Q: The target is a DUF1659 domain-containing protein from Rummeliibacillus, with this sequence: MATKTFEKGTLRIKFSTGVNTQGQMIEKTKAFQNVARDAQVENLAAVGTALASLFAHEWIGTGILMQESIQQ

The starting antibody Fv, numbered sequentially along each chain, is: VH: EVQLVESGGGLVQPGGSLRLSCAASGFTSDINFIHWVRQAPGKGLEWVASIVPPAFITSYADSVKGRFTISADTSKNTAYLQMNSLRAEDTAVYYCARADLYPPSDGDYRRIIRRDYWGQGTLVTVSS VL: DIQMTQSPSSLSASVGDRVTITCRASQSSSYYLAWYQQKPGKAPKLLIYSDSTLQSGVPSRFSGSRSGTDFTLTISSLQPEDFATYYCQQNDGLSWTFGQGTKVEIK

Co-folded model of the target and the binder:
């Protein structure tokens, strides 16, 4: 019987630093480690807004990346 | 009334440990950053560690990684700095600083209001 | 990591002078810069955040600006109470970097 094991969570802030020579948006991401498995999405969104307030560039969005392993 | 009160400083021998506390009261923002900033006698400001209590995200200066741990107990509105393996160069006044953030109701983060609060500092002396 | 080079390290000026303090980031930064004032024996006080936004209660003679990797704090008409050390502070999210400080002395 296979199970999933939480390994790590990452909060990611995306923002735009401009446009390249082909007219495509240049995206940059700042990653913040140690997000808990059960972190509430409302808290993560609020923290994302707070962290975005530190950037001098256009905020695109806040995301999470959750890594898990499969145990057999 | 808004207050930050640091405690836990003192004299300790090299290799020893101390735990600093930063007790906060009178705050209304759900979104806040908490920092420890130190200042050695006659020197400039040096950032030590940060925590974002709602998500428990932490960051540390290279000079303290592996020796210091920042934490928070949101039920007590208190942040902590556990300092282990102390060295003479850790001698400083340690300030607790809190930045409260107030996003506008329309969600325009560019108009976020920030309010800073600093404690008066607690002296840590690491000496034989 | 971004290094902040603050200049000058000290200056003397007369009441009424326009004073300019500069911080230069070692590379282009996506983050806002803050300015702090510290008087002897006191905790630092935030003057300006988000490059140019004055903290509540800060006199309008203080202003901040950004041009590329150069950040400037200006005191338009220096007052006797402005004797202090000024620090710029850049961050990389939660990782802060302070400039080495500028001590302002009133002649």
């Amino acid at each position: 019987m296979a199970t999933k094991t939480f390994e790590k969570g990452t909060l990611r802030i995306k923002f735009s630093t401009g446009v390249n020579t082909q007219g495509q948006m240049i995206e940059k991401t700042k990653a913040f480690q140690n997000v808990a498995r059960d972190a509430q999405v409302e808290n993560l969104a609020a923290v994302g807004t707070a962290l975005a307030s530190l950037f001098a560039h256009e905020w695109i969005g806040t995301g999470i990346l959750m890594q898990e392993s499969i145990q057999q | 009334e808004v207050q930050l009160v640091e405690s836990g400083g003192g004299l300790v021998q090299p290799g020893g440990s101390l735990r600093l506390s930063c007790a906060a009261s009178g705050f209304t923002s759900d979104i806040n950053f908490i920092h420890w900033v130190r200042q050695a006698p006659g020197k400039g400001l040096e950032w030590v560690a940060s925590i974002v209590p709602p998500a428990f995200i932490t960051s540390y200066a290279d000079s303290v990684k592996g020796r210091f741990t920042i934490s928070a107990d949101t039920s007590k509105n208190t942040a902590y700095l556990q300092m282990n393996s102390l060295r003479a160069e850790d001698t400083a006044v340690y300030y607790c600083a809190r930045a409260d953030l107030y996003p506008p109701s329309d969600g325009d983060y560019r108009r976020i209001i920030r309010r800073d609060y600093w404690g008066q500092g607690t002296l840590v002396t690491v000496s034989s | 990591d971004i290094q902040m080079t603050q200049s000058p390290s000290s200056l003397s000026a007369s009441v009424g002078d326009r004073v300019t303090i500069t911080c230069r980031a070692s590379q282009s930064s996506s983050y806002y810069l803050a300015w702090y004032q510290q008087k002897p024996g006191k905790a630092p006080k935030l003057l300006i955040y988000s490059d140019s936004t004055l903290q509540s209660g800060v006199p309008s003679r203080f202003s901040g600006s950004r041009s590329g990797t150069d950040f400037t704090l200006t005191i338009s008409s220096l007052q006797p109470e402005d004797f202090a050390t000024y620090y710029c502070q850049q961050n990389d999210g939660l990782s802060w970097t302070f400039g080495q400080g500028t001590k302002v002395e009133i002649k």

A: All structures and binding effects discussed here are computed, and none is measured.

Q: Should VH p.Ile31Tyr with VL p.Asn91Phe be avoided?

A: Not necessarily; the pair is predicted to be neutral. VH Tyr31 keeps the isoleucine's contact with target Ala46 but trades Ala50 for Thr49. Where VL Asn91 only grazes target Leu54, phenylalanine rests against both Leu54 and Phe32. The added contact brings no clear benefit, so the starting design remains the current lead.

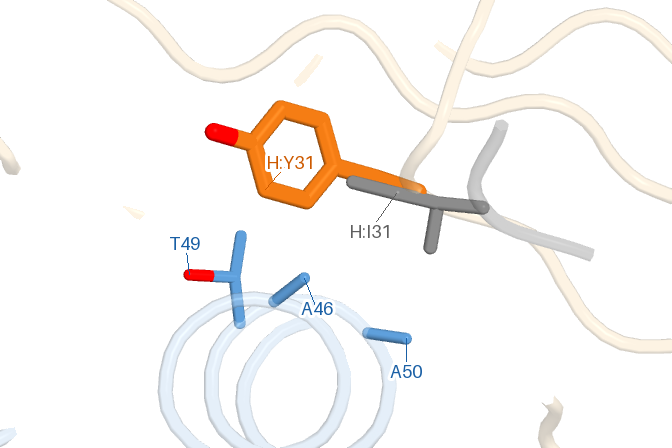
VH p.Ile31Tyr near target Ala46, Thr49 and Ala50, with the old side chain gray, the new one orange and target residues blue. Each close-up shows one of several predicted models, with close polar atoms joined by dashes; the discussion ignores those that don't recur across predictions.

Q: I only have budget for improvements. Does VH p.Tyr109Arg with VL p.Ser29Gly qualify?

A: It doesn't; predicted binding is flat. In CDR-H3, arginine lies against target Ala52 and Trp59 as tyrosine does, but loses the hydrogen bonds to the backbone of His57 and Trp59. VL Gly29 gives up a faint touch on target His57. Those hydrogen bonds appear dispensable, and neither substitution is kept.

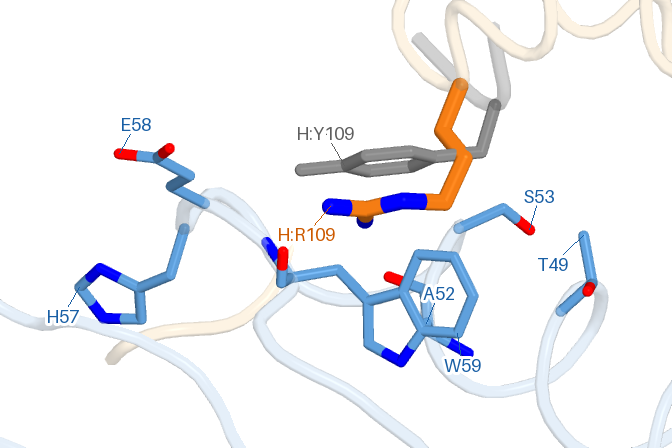
VH p.Tyr109Arg beside target Ala52, His57 and Trp59.

Q: Where does VH p.Thr58Leu land relative to the current lead?

A: On par, in the predictions. Threonine and leucine both just brush target Asn34, so this CDR-H2 side chain seems to matter little here. Elsewhere, VL Ser30 meets target His57 and VL Tyr32 hydrogen-bonds to the target Phe55 backbone, but the lead is unchanged.

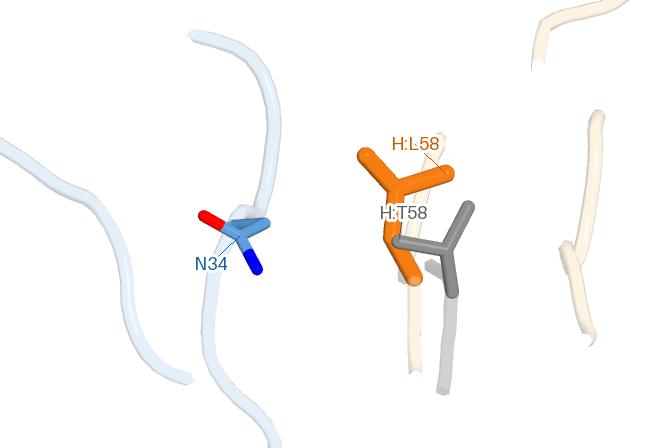
VH p.Thr58Leu next to target Asn34.

Q: After VH p.Val52Trp and VL p.Leu94Trp, how well does the antibody bind?

A: Less well than before, the predictions say. In the lead, VH Val52 sits against target Val47, and VL Leu94 against target Phe32 and Leu51. The variant yields no reliable model of the complex, so its contacts are unknown. Tryptophan may be too bulky at either site or both, and the pair is dropped.

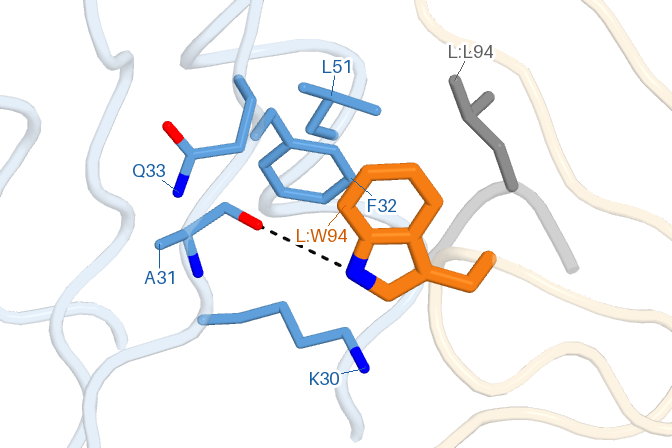
VL p.Leu94Trp with target Lys30, Phe32 and Leu51.

Q: True or false: VH p.Ala55Val with VH p.Ile57Tyr would favor binding.

A: False; predicted binding is essentially unaffected. VH Ala55 hardly reaches target Asn34, whereas valine nestles among Ala39, Asn43, Leu44 and Val47. VH Tyr57 retains the contact with target Phe32 and adds Gln33, while VH Phe33 loses target Leu54. The contacts don't explain why the broader fit fails to help, and the lead stays.

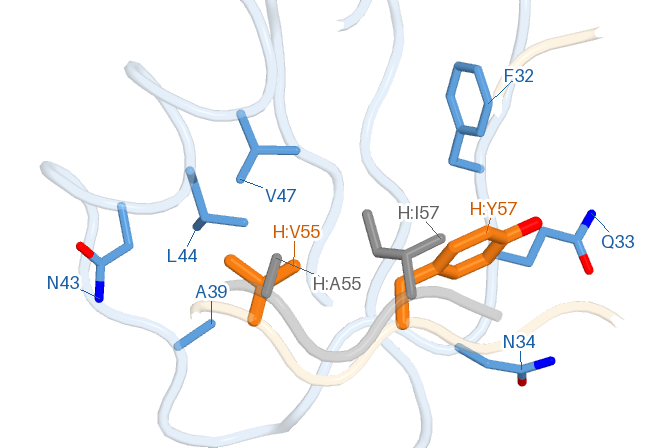
VH p.Ala55Val and VH p.Ile57Tyr among target Phe32, Gln33, Ala39, Asn43, Leu44 and Val47.

Q: Compared with the current lead, does VH p.Leu101Phe improve binding?

A: Yes, predicted binding improves. Leucine at this CDR-H3 position touches target Ala50, while phenylalanine spans Ala50 and Leu54, plausibly covering more of that helix's nonpolar face. VH Phe33 and VL Tyr31 give up their own contacts with Leu54.

CDR-H2 also gains contacts: VH Ala55 forms a backbone hydrogen bond with target Ala36, VH Phe56 leans on the same residue, and VH Ile57 reaches target Val35. The benefit may therefore be partly indirect. This variant becomes the current lead.

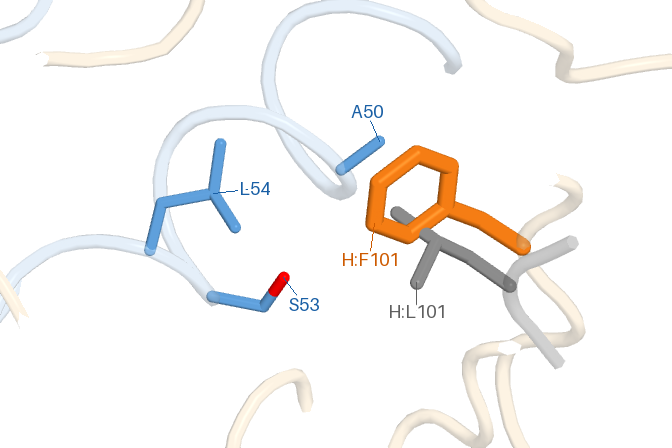
VH p.Leu101Phe beside target Ala50, Ser53 and Leu54.

Q: Should VH p.Pro54Arg with VL p.Leu94Tyr be avoided?

A: Yes, predicted binding drops. VH Pro54 lies against target Asn43 and Val47; arginine hydrogen-bonds to Asn43 but leaves Val47. VL Tyr94 contacts target Phe32 as leucine does. CDR-H2 loses the hydrogen bonds from VH Ala55 to target Ala36 and from VH Thr58 to target Asn34, plus VH Ile57's contact with target Leu11. Proline's rigidity may hold this loop in shape, though the tyrosine could share the blame. Neither is kept.

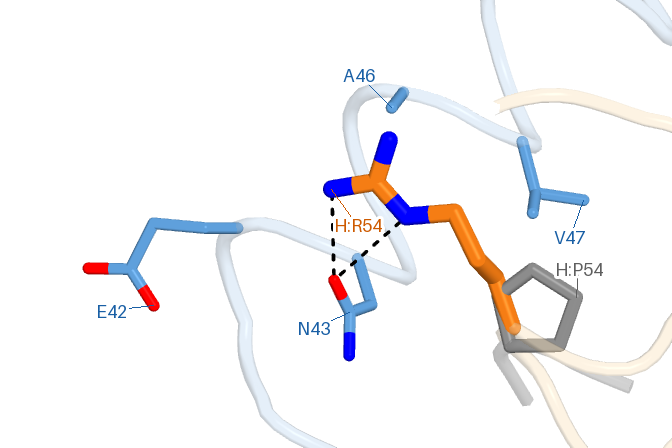
VH p.Pro54Arg near target Asn43 and Val47.

Q: Does VH p.Ile31Leu with VH p.Phe33Gly qualify as an improvement?

A: It doesn't; predicted binding falls steeply. In the lead, VH Ile31 touches target Ala46, and VH Phe33 covers target Ala50 and Leu51. The variant cannot be placed on the target with confidence. Removing the whole aromatic side chain is the likelier cause, since isoleucine to leucine is conservative, but this step doesn't separate them. Both are discarded.

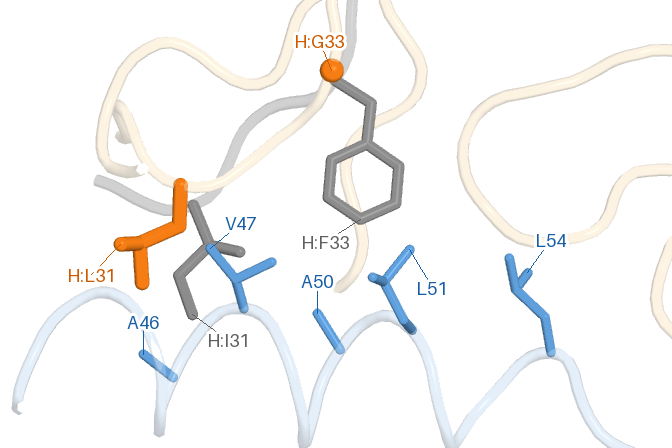
VH p.Phe33Gly and VH p.Ile31Leu beside target Ala46, Ala50 and Leu51.

Q: Where does VH p.Phe56Gly with VH p.Thr58Leu land relative to the current lead?

A: Above it, as modelled. VH Gly56 gives up the ring's contact with target Ala36 and hydrogen-bonds through its backbone to Asn34. VH Leu58 exchanges threonine's hydrogen bond to target Asn34 for close contact with it, and pairs backbone to backbone with Gln33. VH Ile57 also reaches that glutamine.

Glycine's flexibility may let the loop settle along the end of the target strand. The leucine alone is neutral in the starting design, which points toward the glycine or the combination, although the background differs. Both carry forward.

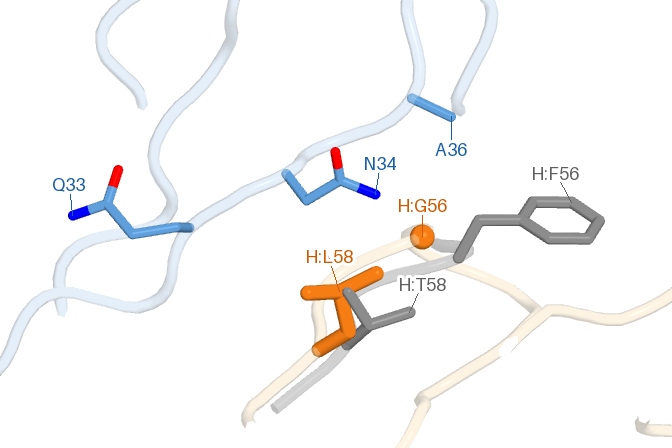
VH p.Thr58Leu and VH p.Phe56Gly along target Gln33, Asn34 and Ala36.

Q: After VH p.Phe101Met and VL p.Gly93Ala, how well does it bind?

A: Probably far less well than before, according to the predictions. VH Met101 keeps target Ala50 but loses Leu54. VL Gly93 skims target Phe32, Leu51 and Leu54, whereas alanine presses on Phe32. VH Leu58 also loses its backbone bond with target Gln33. The added methyl may crowd a tight spot, compounding the loss of the ring, but their shares are unknown. The lead stands.

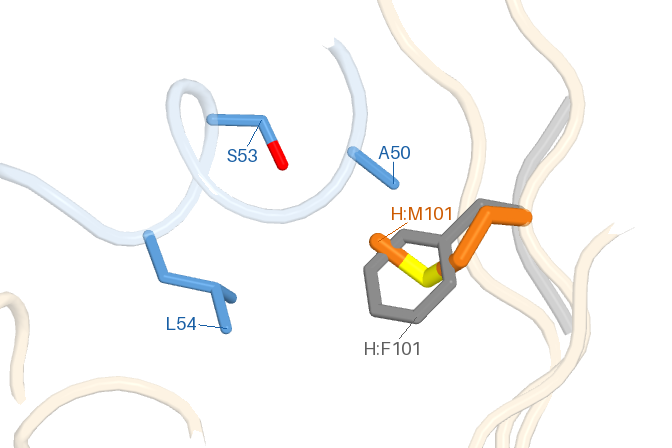
VH p.Phe101Met with target Ala50, Ser53 and Leu54.

Q: True or false: VH p.Ala55Val with VL p.Ser30Asp would favor binding.

A: True, as a prediction. VH Val55 keeps the backbone bond with target Ala36 and extends alanine's contact with Val47 to Ala39, Asn43 and Leu44. VL Asp30 preserves serine's contacts with target Phe15, Ala56 and His57, hydrogen bonds included, and adds a salt bridge to Lys28.

Both a fuller nonpolar fit and charge pairing could help. Valine makes the same side-chain contacts in the earlier neutral pairing with VH Tyr57, so it cannot simply take the credit. Both substitutions join the lead.

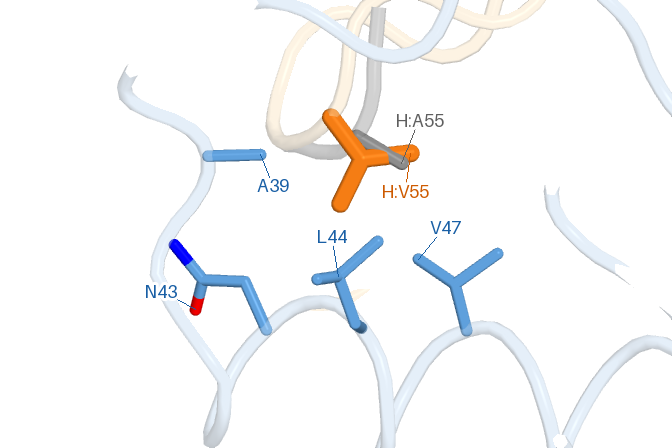
VH p.Ala55Val among target Ala39, Asn43, Leu44 and Val47.

Q: Does VH p.Tyr109Phe with VL p.Tyr32Met improve on the current lead?

A: No, computed binding is on a par. Lacking the hydroxyl, VH Phe109 loses the hydrogen bond to the target Trp59 backbone, stays against Trp59 and trades Ala52 for Thr49. VL Met32 loses target Ser53 but keeps Leu54, Phe55 and Ala56, including the backbone bond with Leu54. Neither tyrosine seems essential, though both stay.

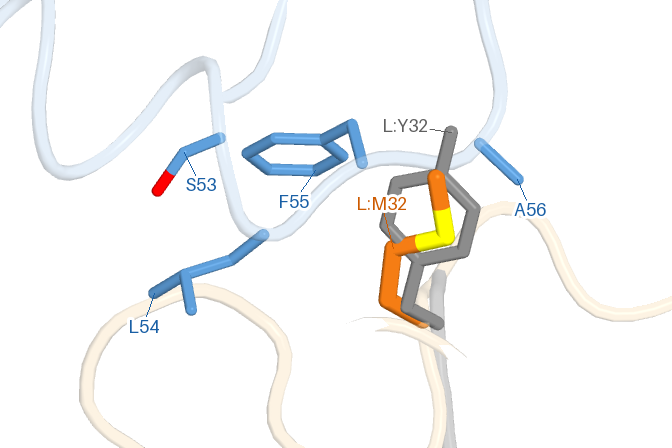
VL p.Tyr32Met beside target Ser53, Leu54, Phe55 and Ala56.

Q: Should VH p.Phe101Leu with VL p.Tyr31Phe be avoided?

A: Not necessarily; the predicted effect is neutral. Restoring VH Leu101 retains target Ala50 and gives up Leu54. VL Phe31 stays against target Phe55 and adds Lys30. That contact may compensate, or the ring at VH 101 may matter less now that CDR-H2 has changed. The lead is retained.

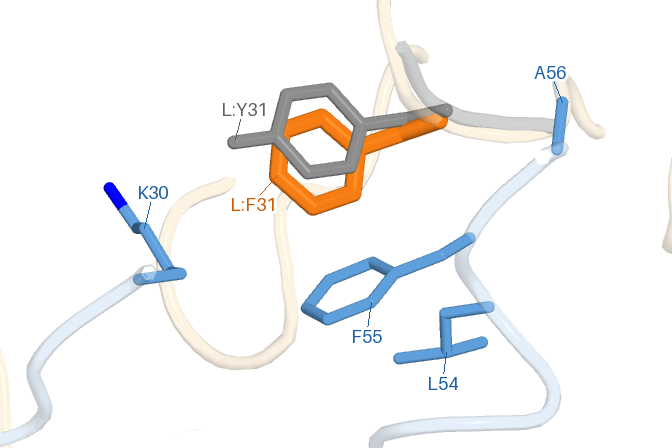
VL p.Tyr31Phe near target Lys30 and Phe55.

Q: Does VH p.Tyr109Trp with VH p.Arg114Trp qualify as an improvement?

A: It doesn't; modelled binding is flat. VH Trp109 leaves target Ala52 and Trp59 for Thr49. Where VH Arg114 scarcely meets target Leu54, tryptophan lies against Ala50 and Leu54 and hydrogen-bonds to Ser53. Gains at one site may cancel losses at the other, and neither is adopted.

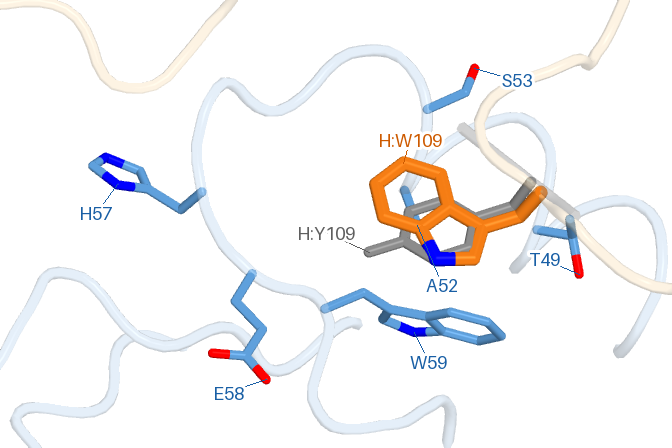
VH p.Tyr109Trp with target Thr49, Ala52 and Trp59.

Q: Where does VH p.Ile57Ala with VL p.Tyr32His land?

A: Level with the current lead, by prediction. VH Ile57 fits against target Leu11, Phe32, Gln33 and Val35, while alanine makes only glancing contact in that area. VL His32 loses target Ser53, keeps the backbone bond with Leu54 and adds a hydrogen bond to the Phe55 backbone. That bond may offset the lost packing, or the isoleucine may contribute less than it appears to. The lead holds.

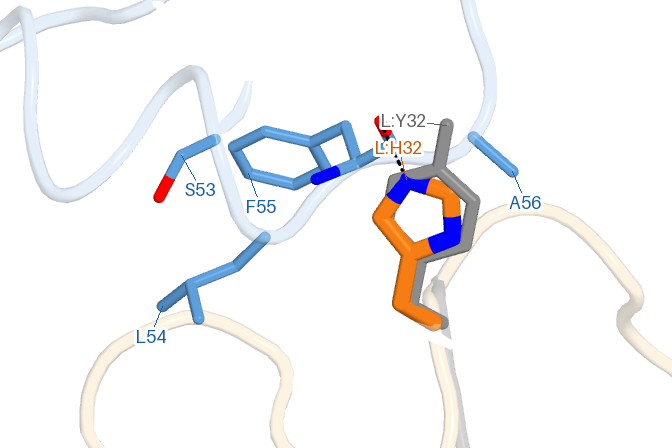
VL p.Tyr32His beside target Ser53, Leu54, Phe55 and Ala56.

Q: After VH p.Phe101Ser and VH p.Ile112Thr, how well does it bind?

A: The expectation is less well than before. VH Ser101 still touches target Ala50 but no longer Leu54, and VH Thr112 meets target Ser53 as isoleucine does. Both are smaller and more polar, so they probably shield the helix less well. Losing Leu54 is unlikely to be the whole explanation, because the neutral VH Leu101 variant loses it too. The pair is dropped.

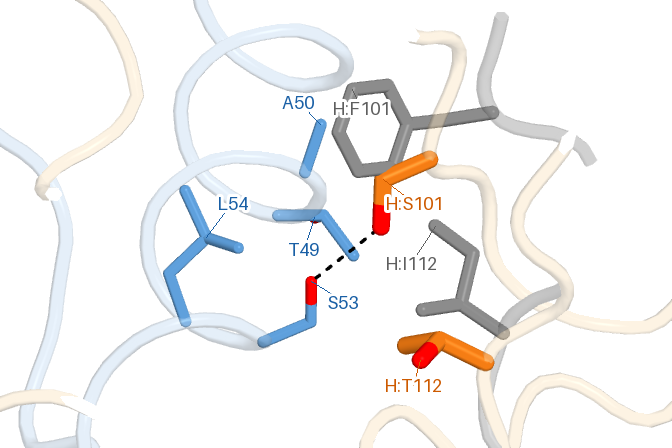
VH p.Phe101Ser and VH p.Ile112Thr near target Ala50, Ser53 and Leu54.

Q: True or false: VH p.Val55Ile with VL p.Tyr32Asp would favor binding.

A: False; predicted binding is about the same. VH Ile55 reproduces valine's contacts. VL Asp32 gives up target Ser53, Phe55 and Ala56 but still touches Leu54 and keeps the backbone bond to it. That bond survives every replacement tried at VL 32, which may explain the position's tolerance. The lead is unchanged.

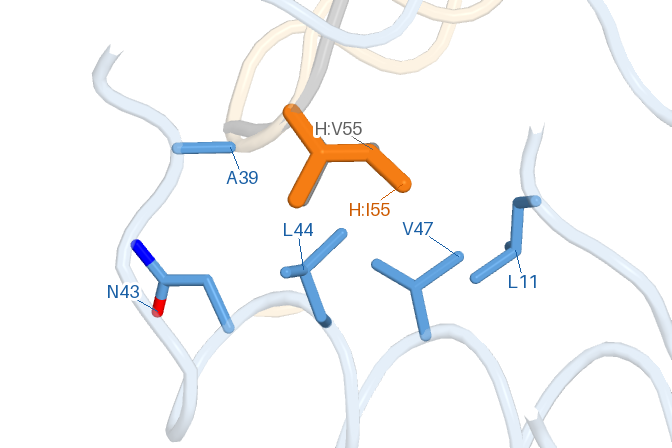
VH p.Val55Ile among target Ala39, Asn43, Leu44 and Val47.

Q: Which design is best overall?

A: The one carrying VH p.Ala55Val, p.Phe56Gly, p.Thr58Leu and p.Leu101Phe with VL p.Ser30Asp. It is predicted to bind far better than the start, with a confidently modelled interface. Its sequence is: VH: EVQLVESGGGLVQPGGSLRLSCAASGFTSDINFIHWVRQAPGKGLEWVASIVPPVGILSYADSVKGRFTISADTSKNTAYLQMNSLRAEDTAVYYCARADFYPPSDGDYRRIIRRDYWGQGTLVTVSS VL: DIQMTQSPSSLSASVGDRVTITCRASQSSDYYLAWYQQKPGKAPKLLIYSDSTLQSGVPSRFSGSRSGTDFTLTISSLQPEDFATYYCQQNDGLSWTFGQGTKVEIK

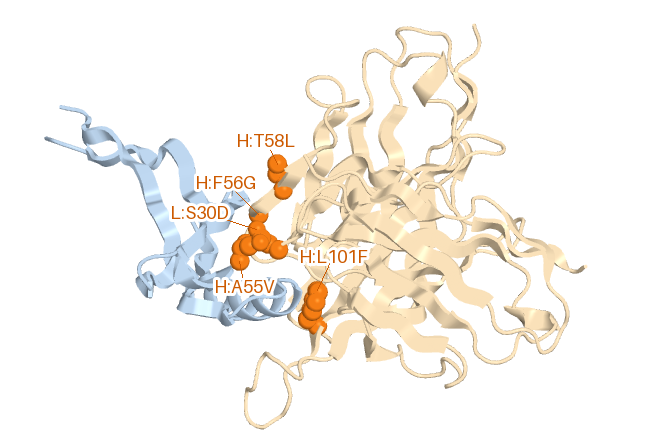
The whole final complex, with the target pale blue, the binder pale orange and side chains that differ from the start as orange spheres.

Q: What does this target want from a binder?

A: The predictions favor nonpolar cover for the target helix from Asn43 to Leu54: phenylalanine at VH 33 and 101, proline at VH 54, valine at VH 52, and valine or isoleucine at VH 55. They also favor CDR-H2 backbone bonds to target Gln33, Asn34 and Ala36, with glycine at VH 56 and leucine at VH 58. In VL, aspartates at 30 and 92 pair with target Lys28 and Lys30, while position 32 seems to matter mainly through its backbone. VH 57 and 109 accept varied side chains.

They disfavor stripping VH Phe33, making VH 101 and 112 small and polar, methionine at VH 101 with alanine at VL 93, and bulky replacements at VH 52, VH 54 or VL 94. Each warning comes from paired substitutions, so individual blame remains uncertain.